Side-chain changes in a minibinder modelled against a Bacteroidales pyrophosphokinase

The starting design was a 76-residue minibinder that laid its first two helices against a loop-rich surface of 2-amino-4-hydroxy-6-hydroxymethyldihydropteridine pyrophosphokinase from Bacteroidales. None of the binders described here was made or assayed; all structures and effects on binding are predictions.

Target sequence: MVKILVSLGSNIYSKQNIDRARRMLAYYFPDVVFTQSIITTASDGKYPFPFRNVLAVFHSDLPLDEVIQKLKMIEFAMGRQPRDKDAGKVIIDIDLLQYGDEIVRPDDYERAYVQSLLTQLIS

Starting binder: MNVTVDELEDIALKLVENGEIDDKIAQFIYQGFSLILDTEKDFKKRLKKMKEYRDKQNPEVKEQANKVIKAMEEAQ

Here is the predicted structure of the unmutated complex.
Amino acid sequence: MVKILVSLGSNIYSKQNIDRARRMLAYYFPDVVFTQSIITTASDGKYPFPFRNVLAVFHSDLPLDEVIQKLKMIEFAMGRQPRDKDAGKVIIDIDLLQYGDEIVRPDDYERAYVQSLLTQLIS
Amino acid sequence: MNVTVDELEDIALKLVENGEIDDKIAQFIYQGFSLILDTEKDFKKRLKKMKEYRDKQNPEVKEQANKVIKAMEEAQ
């Protein structure tokens, strides 16, 4: 089984949407462990509203592309639509950051909030 | 105004569930107010900024933003 790290983010009804995403992840990946959530300040102008962010770790025998496909299926099931980004609206984003030893999204992995939350999973 | 973003979310969703505000309008109000709560740390200034945000809106949104503000005032 491969260890998988993902990030969850939401900037609208973010408590409810993060909780729903946690439940869907736990359904598909029953060994999932979550960090505490934090509120991150909207800083880049593309997303002008604050986000709630959580990291999750789980394990799977699925190859990388099938894990990504399942995460996209969860996003779709939660009502994510392509035009939401034009309004700065993110019902949910679930991004795969690390698959085993491979850092899949190095820019996202190195963000300050990700590094801060990682300490909750290591210790 | 010492209401948190989590409490704002609960208030807005309850008002939608009760039929007092429209869900699309509630989403818009939630985002504007959550930004104020996140960026303004002075509890007294938060209410002023929320009323200023409300006053910029069309009459339907302004009326529903008032309902959210009143519910937030009662919750603190």

On binder helix 1, D6 and D10 formed salt bridges with target R52 and K15, respectively, E9 hydrogen bonded to the backbone of target S14, K15 and Q16, and L13 rested on target Y13. On helix 2, Q27 and Y30 lay against target I12 and Y13, Q31 reached target N11, I12 and F49, and L35 and D38 met target P50. Each variant was made from, and compared with, the current lead, meaning the best design up to that point.

The change D10S, in helix 1, was predicted to impair binding severely. The aspartate had paired with target K15, whereas the serine variant could not be placed on the target with confidence. Serine is shorter and uncharged, so loss of the salt bridge was the likely cause.

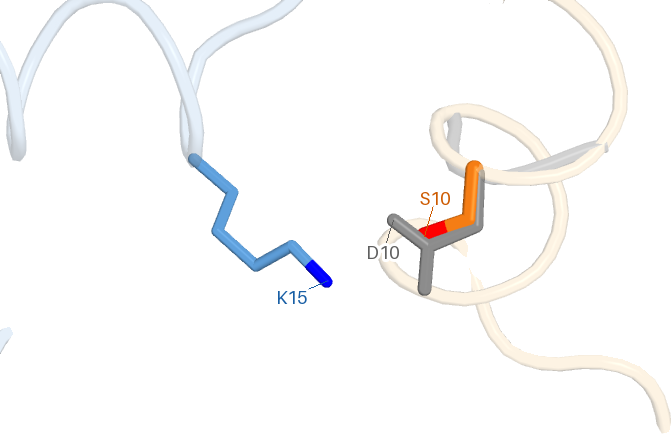
D10S is overlaid on the earlier design's pose, with the old side chain in gray, the new one in orange and target K15 in blue. Throughout, dashed lines are the polar contacts of just the one model drawn; the text follows the consensus of the predictions, so the two can differ.

Q27V, in helix 2, gave a far poorer predicted binder. The glutamine had lain across target I12 and Y13 and hydrogen bonded to target K89, while its backbone bonded to Y13. With valine, no reliable binding mode emerged. This short, branched residue probably lacked the necessary reach, and it is also less favorable in a helix.

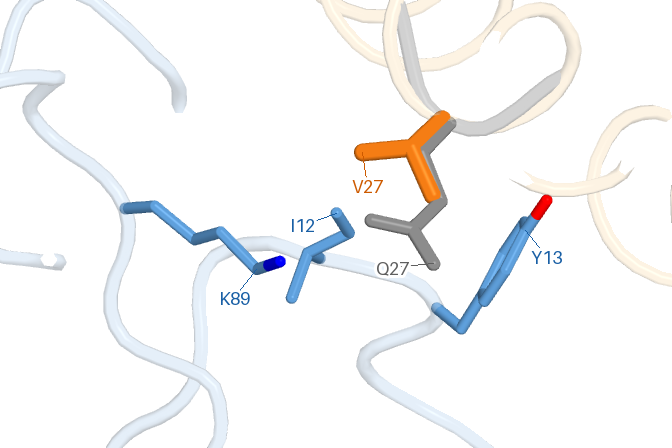
Q27V is overlaid on the earlier design's pose beside target I12, Y13 and K89.

For Q31R, a turn further along helix 2, the predicted effect was negative. Glutamine had hydrogen bonded to the backbone of target N11 while touching I12 and F49. The arginine variant's position was uncertain, but a longer, charged side chain may have fitted poorly among these loops.

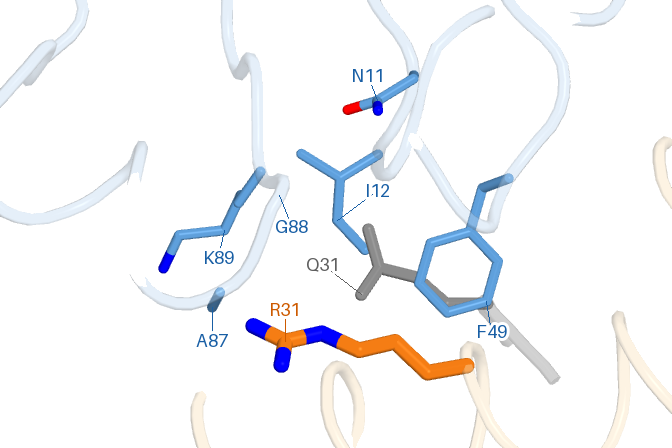
Q31R is shown with target N11, I12, F49 and A87 to K89.

G32Q, also in helix 2, was predicted to improve binding, and this variant replaced the starting design as the current lead. Both glycine and glutamine only grazed target F49, so the contacts did not explain the gain. Glutamine favors helices far more than glycine does and may have steadied this segment.

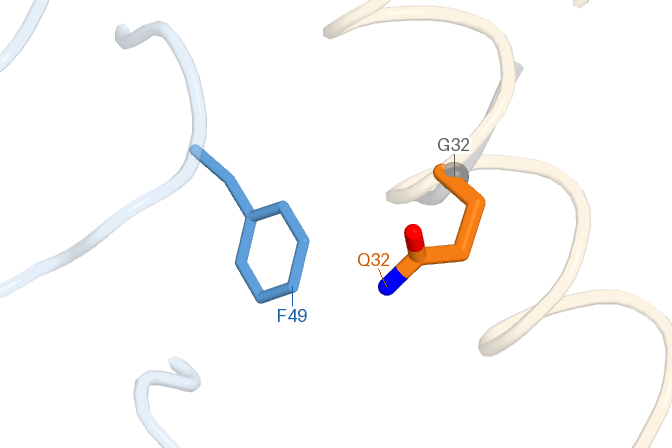
G32Q is shown beside target F49.

The helix 1 variant L13I was expected to be a much weaker binder. Leucine had leaned on target Y13, and the isoleucine complex could not be modelled convincingly. The two residues match in size and are similarly nonpolar, which suggested that shape mattered, since isoleucine branches closer to the backbone.

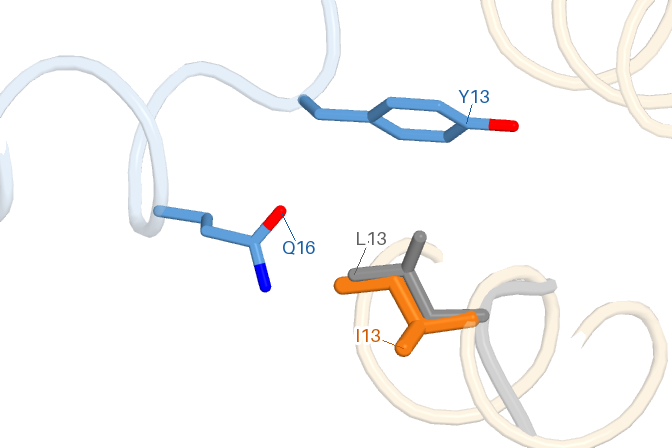
L13I is overlaid on the earlier design's pose near target Y13 and Q16.

Q27F had a strongly negative predicted effect. In place of glutamine's contacts with target I12, Y13 and K89, there was no dependable interface to inspect. A phenyl ring offers nonpolar surface, but it was probably too bulky and rigid here, and it could not reproduce the amide's hydrogen bond to the lysine.

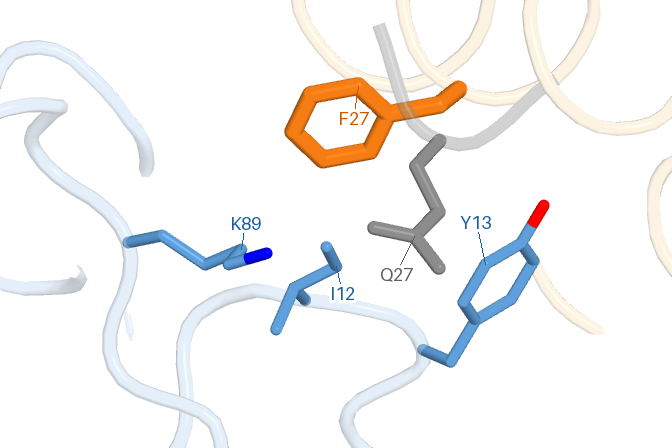
Q27F is shown with target I12, Y13 and K89.

With D38M, toward the end of helix 2, the design became a far poorer predicted binder. In the current lead, the aspartate hydrogen bonded to target T41 and lay against P50. The methionine variant found no well-defined placement, perhaps because its long, flexible side chain was hard to accommodate there.

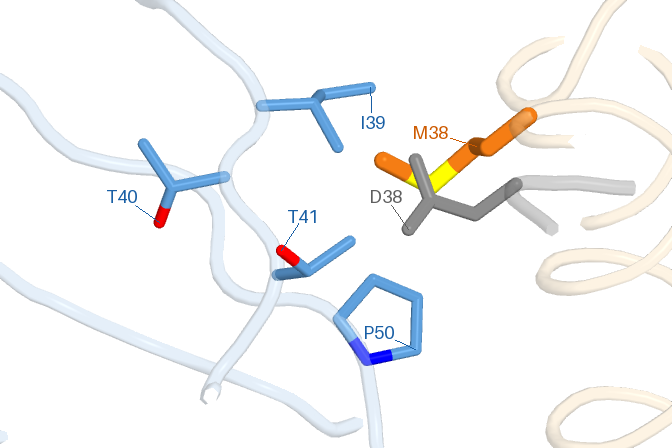
D38M is shown with target I39, T40, T41 and P50.

Q27E was predicted to impair binding greatly. Glutamate has nearly the shape of the glutamine that had covered target I12 and Y13, and might in principle have paired with target K89, yet the complex was left in doubt. A charge may have been costly against that largely nonpolar patch. Together with valine and phenylalanine, this pointed to a preference for a slender, neutral, polar side chain.

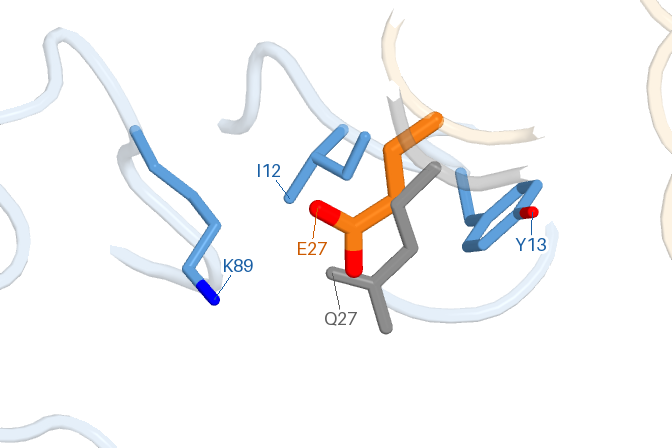
Q27E is shown with target I12, Y13 and K89.

L13F yielded a much poorer predicted binder. Leucine's contact with target Y13 gave way to an unresolved arrangement, with no evidence of useful ring stacking. As with isoleucine, nonpolar character alone appeared insufficient without leucine's shape.

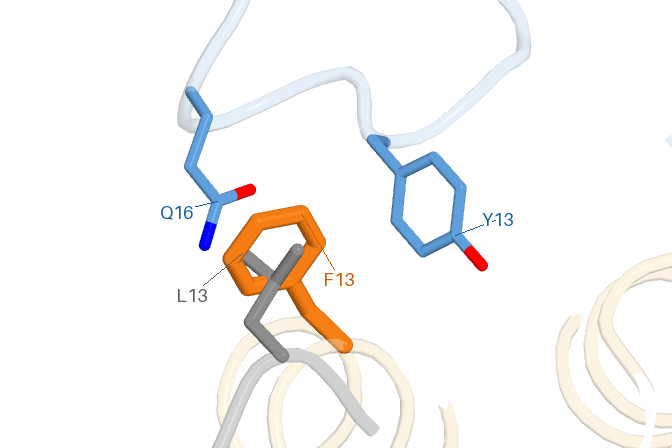
L13F is shown near target Y13 and Q16.

The predicted effect of D6Y, early in helix 1, was sharply negative. Aspartate had lain against target K15 and formed a salt bridge with R52, while the tyrosine variant had no trustworthy fit. Lost charge pairing, added bulk or both could have been responsible.

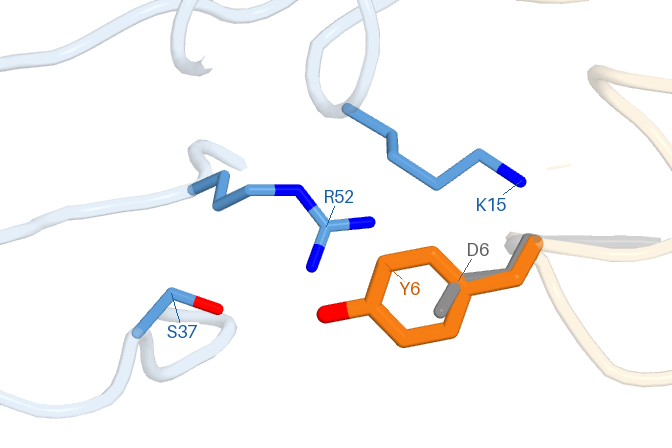
D6Y is overlaid on the earlier design's pose with target K15, S37 and R52.

F28D, in helix 2, was predicted to improve binding greatly and joined G32Q in the current lead. Neither residue kept a consistent contact with the target, although binder Q31 gained a hydrogen bond to the backbone of target G88. The benefit therefore seemed indirect. Removing a large ring may have let the helix settle, or the negative charge may have suited a surface bearing target K89.

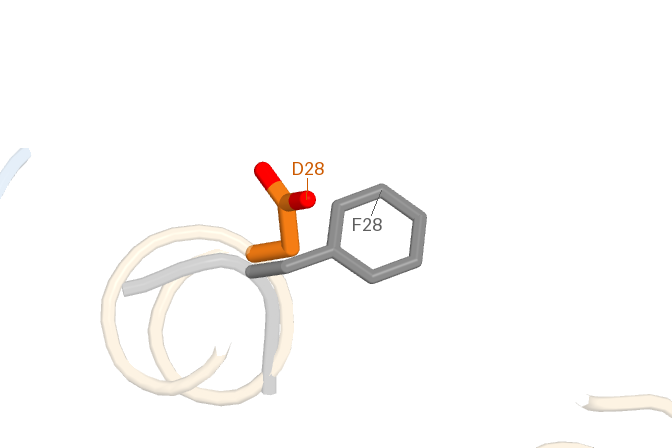
F28D is shown alone, with no target residue close enough to be drawn.

Q31W was expected to make a far weaker binder. By this stage the glutamine hydrogen bonded to the side chain of target N11 and the backbones of N11 and G88, besides touching I12 and F49. The tryptophan variant could not be positioned reliably. Like arginine, tryptophan was probably too large to stand in for a compact amide that both donates and accepts hydrogen bonds.

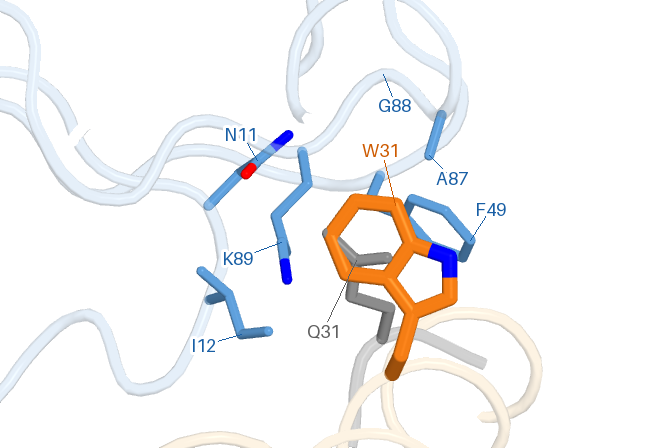
Q31W is shown with target N11, I12, F49 and A87 to K89.

For D10N, the predicted effect was large and negative. Asparagine keeps the size of the aspartate that had paired with target K15 but lacks its charge, and no convincing complex resulted. Since serine had also fared badly, the negative charge was most likely what this position required.

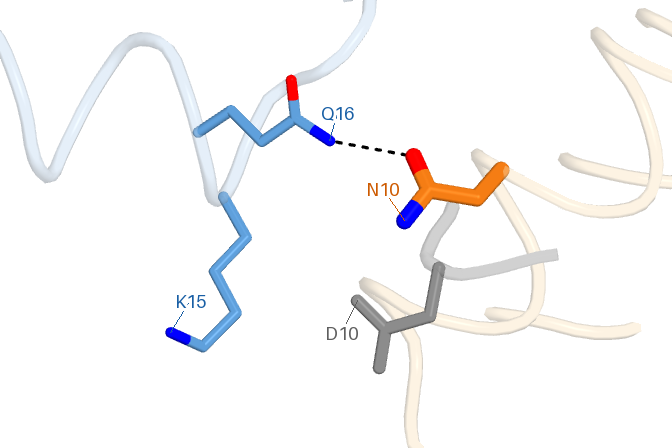
D10N is shown with target K15 and Q16.

L35V, in helix 2, was predicted to impair binding markedly. Leucine in the current lead spanned target F49 and P50, whereas valine reached only F49. Binder S34 came into contact with target P50, but binder Q31 lost its bond to the target G88 backbone. The shorter side chain apparently covered the nonpolar loop less well and disturbed the fit nearby.

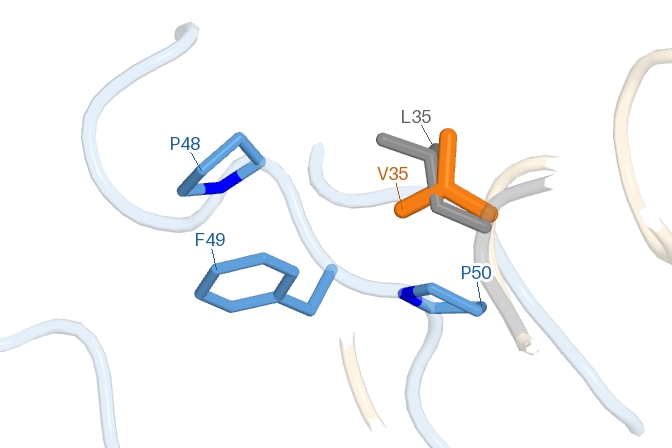
L35V is shown with target P48, F49 and P50.

The helix 2 variant Y30W was a far poorer predicted binder. Tyrosine had rested on target I12 and Y13 and hydrogen bonded to both the backbone and side chain of S14. Tryptophan kept the packing and extended it to target N11, but lost those bonds. Elsewhere, binder Q31 lost contact with target I12, and binder D28 gained a salt bridge to target K89. The new contacts seemingly could not make up for the missing hydroxyl and the altered fit.

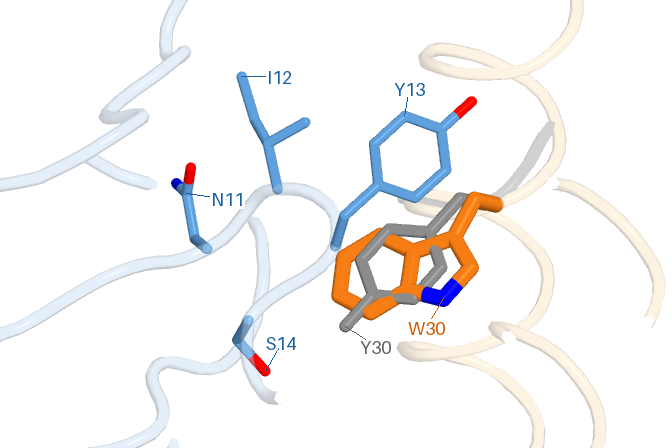
Y30W is shown with target N11, I12, Y13 and S14.

D38V was expected to give a stronger binder and was carried into the current lead. Valine gave up aspartate's hydrogen bond to target T41 but stayed against P50, and binder D28 formed a salt bridge with target K89. A compact nonpolar group plausibly suited the proline ring better than either a carboxylate or the longer methionine, although methionine had been tried in an earlier lead.

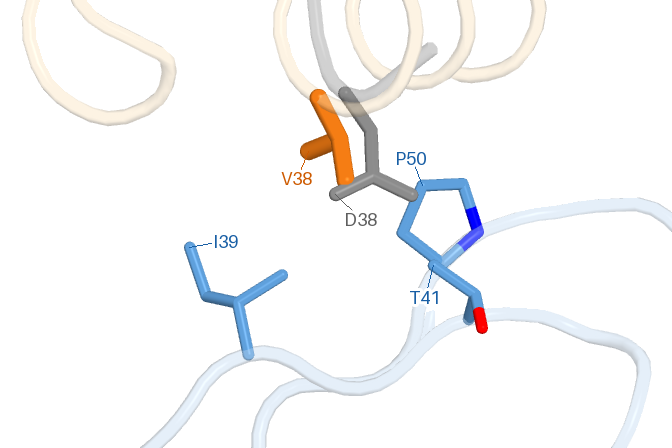
D38V is shown with target I39, T41 and P50.

The best design overall combined G32Q, F28D and D38V and was a far better predicted binder than the start. Its confidently modelled interface kept the main original contacts. It also placed binder V5 against target I39, binder Q32 against target F49, and binder D23 in a hydrogen bond with target Y13. Target K89 now paired with binder D28 and no longer bonded to binder Q27.

Final binder: MNVTVDELEDIALKLVENGEIDDKIAQDIYQQFSLILVTEKDFKKRLKKMKEYRDKQNPEVKEQANKVIKAMEEAQ

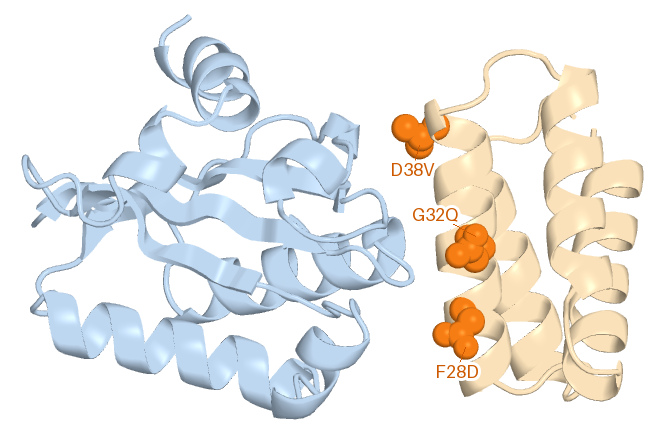
The final complex is shown with the target in pale blue, the binder in pale orange and the side chains from F28D, G32Q and D38V as orange spheres.

Taken together, the predictions favored a binder that met the target's basic residues with acids, namely D6 for target R52, D10 for target K15 and, less certainly as a direct contact, D28 for target K89. Binder E9 held the target backbone from S14 to Q16 but was never varied. Around target N11 to S14, they favored closely matched shapes and hydrogen bonding groups: leucine at binder position 13, glutamine at 27 and 31, and tyrosine at 30. Along target F49 and P50, they favored leucine at binder position 35, a compact valine at 38 and a helix-supporting glutamine over glycine at 32. The changes to avoid were removing the charge at 6 or 10, reshaping 13, replacing the amide at 27, enlarging 30 or 31, shortening 35, and placing a long side chain such as methionine at 38.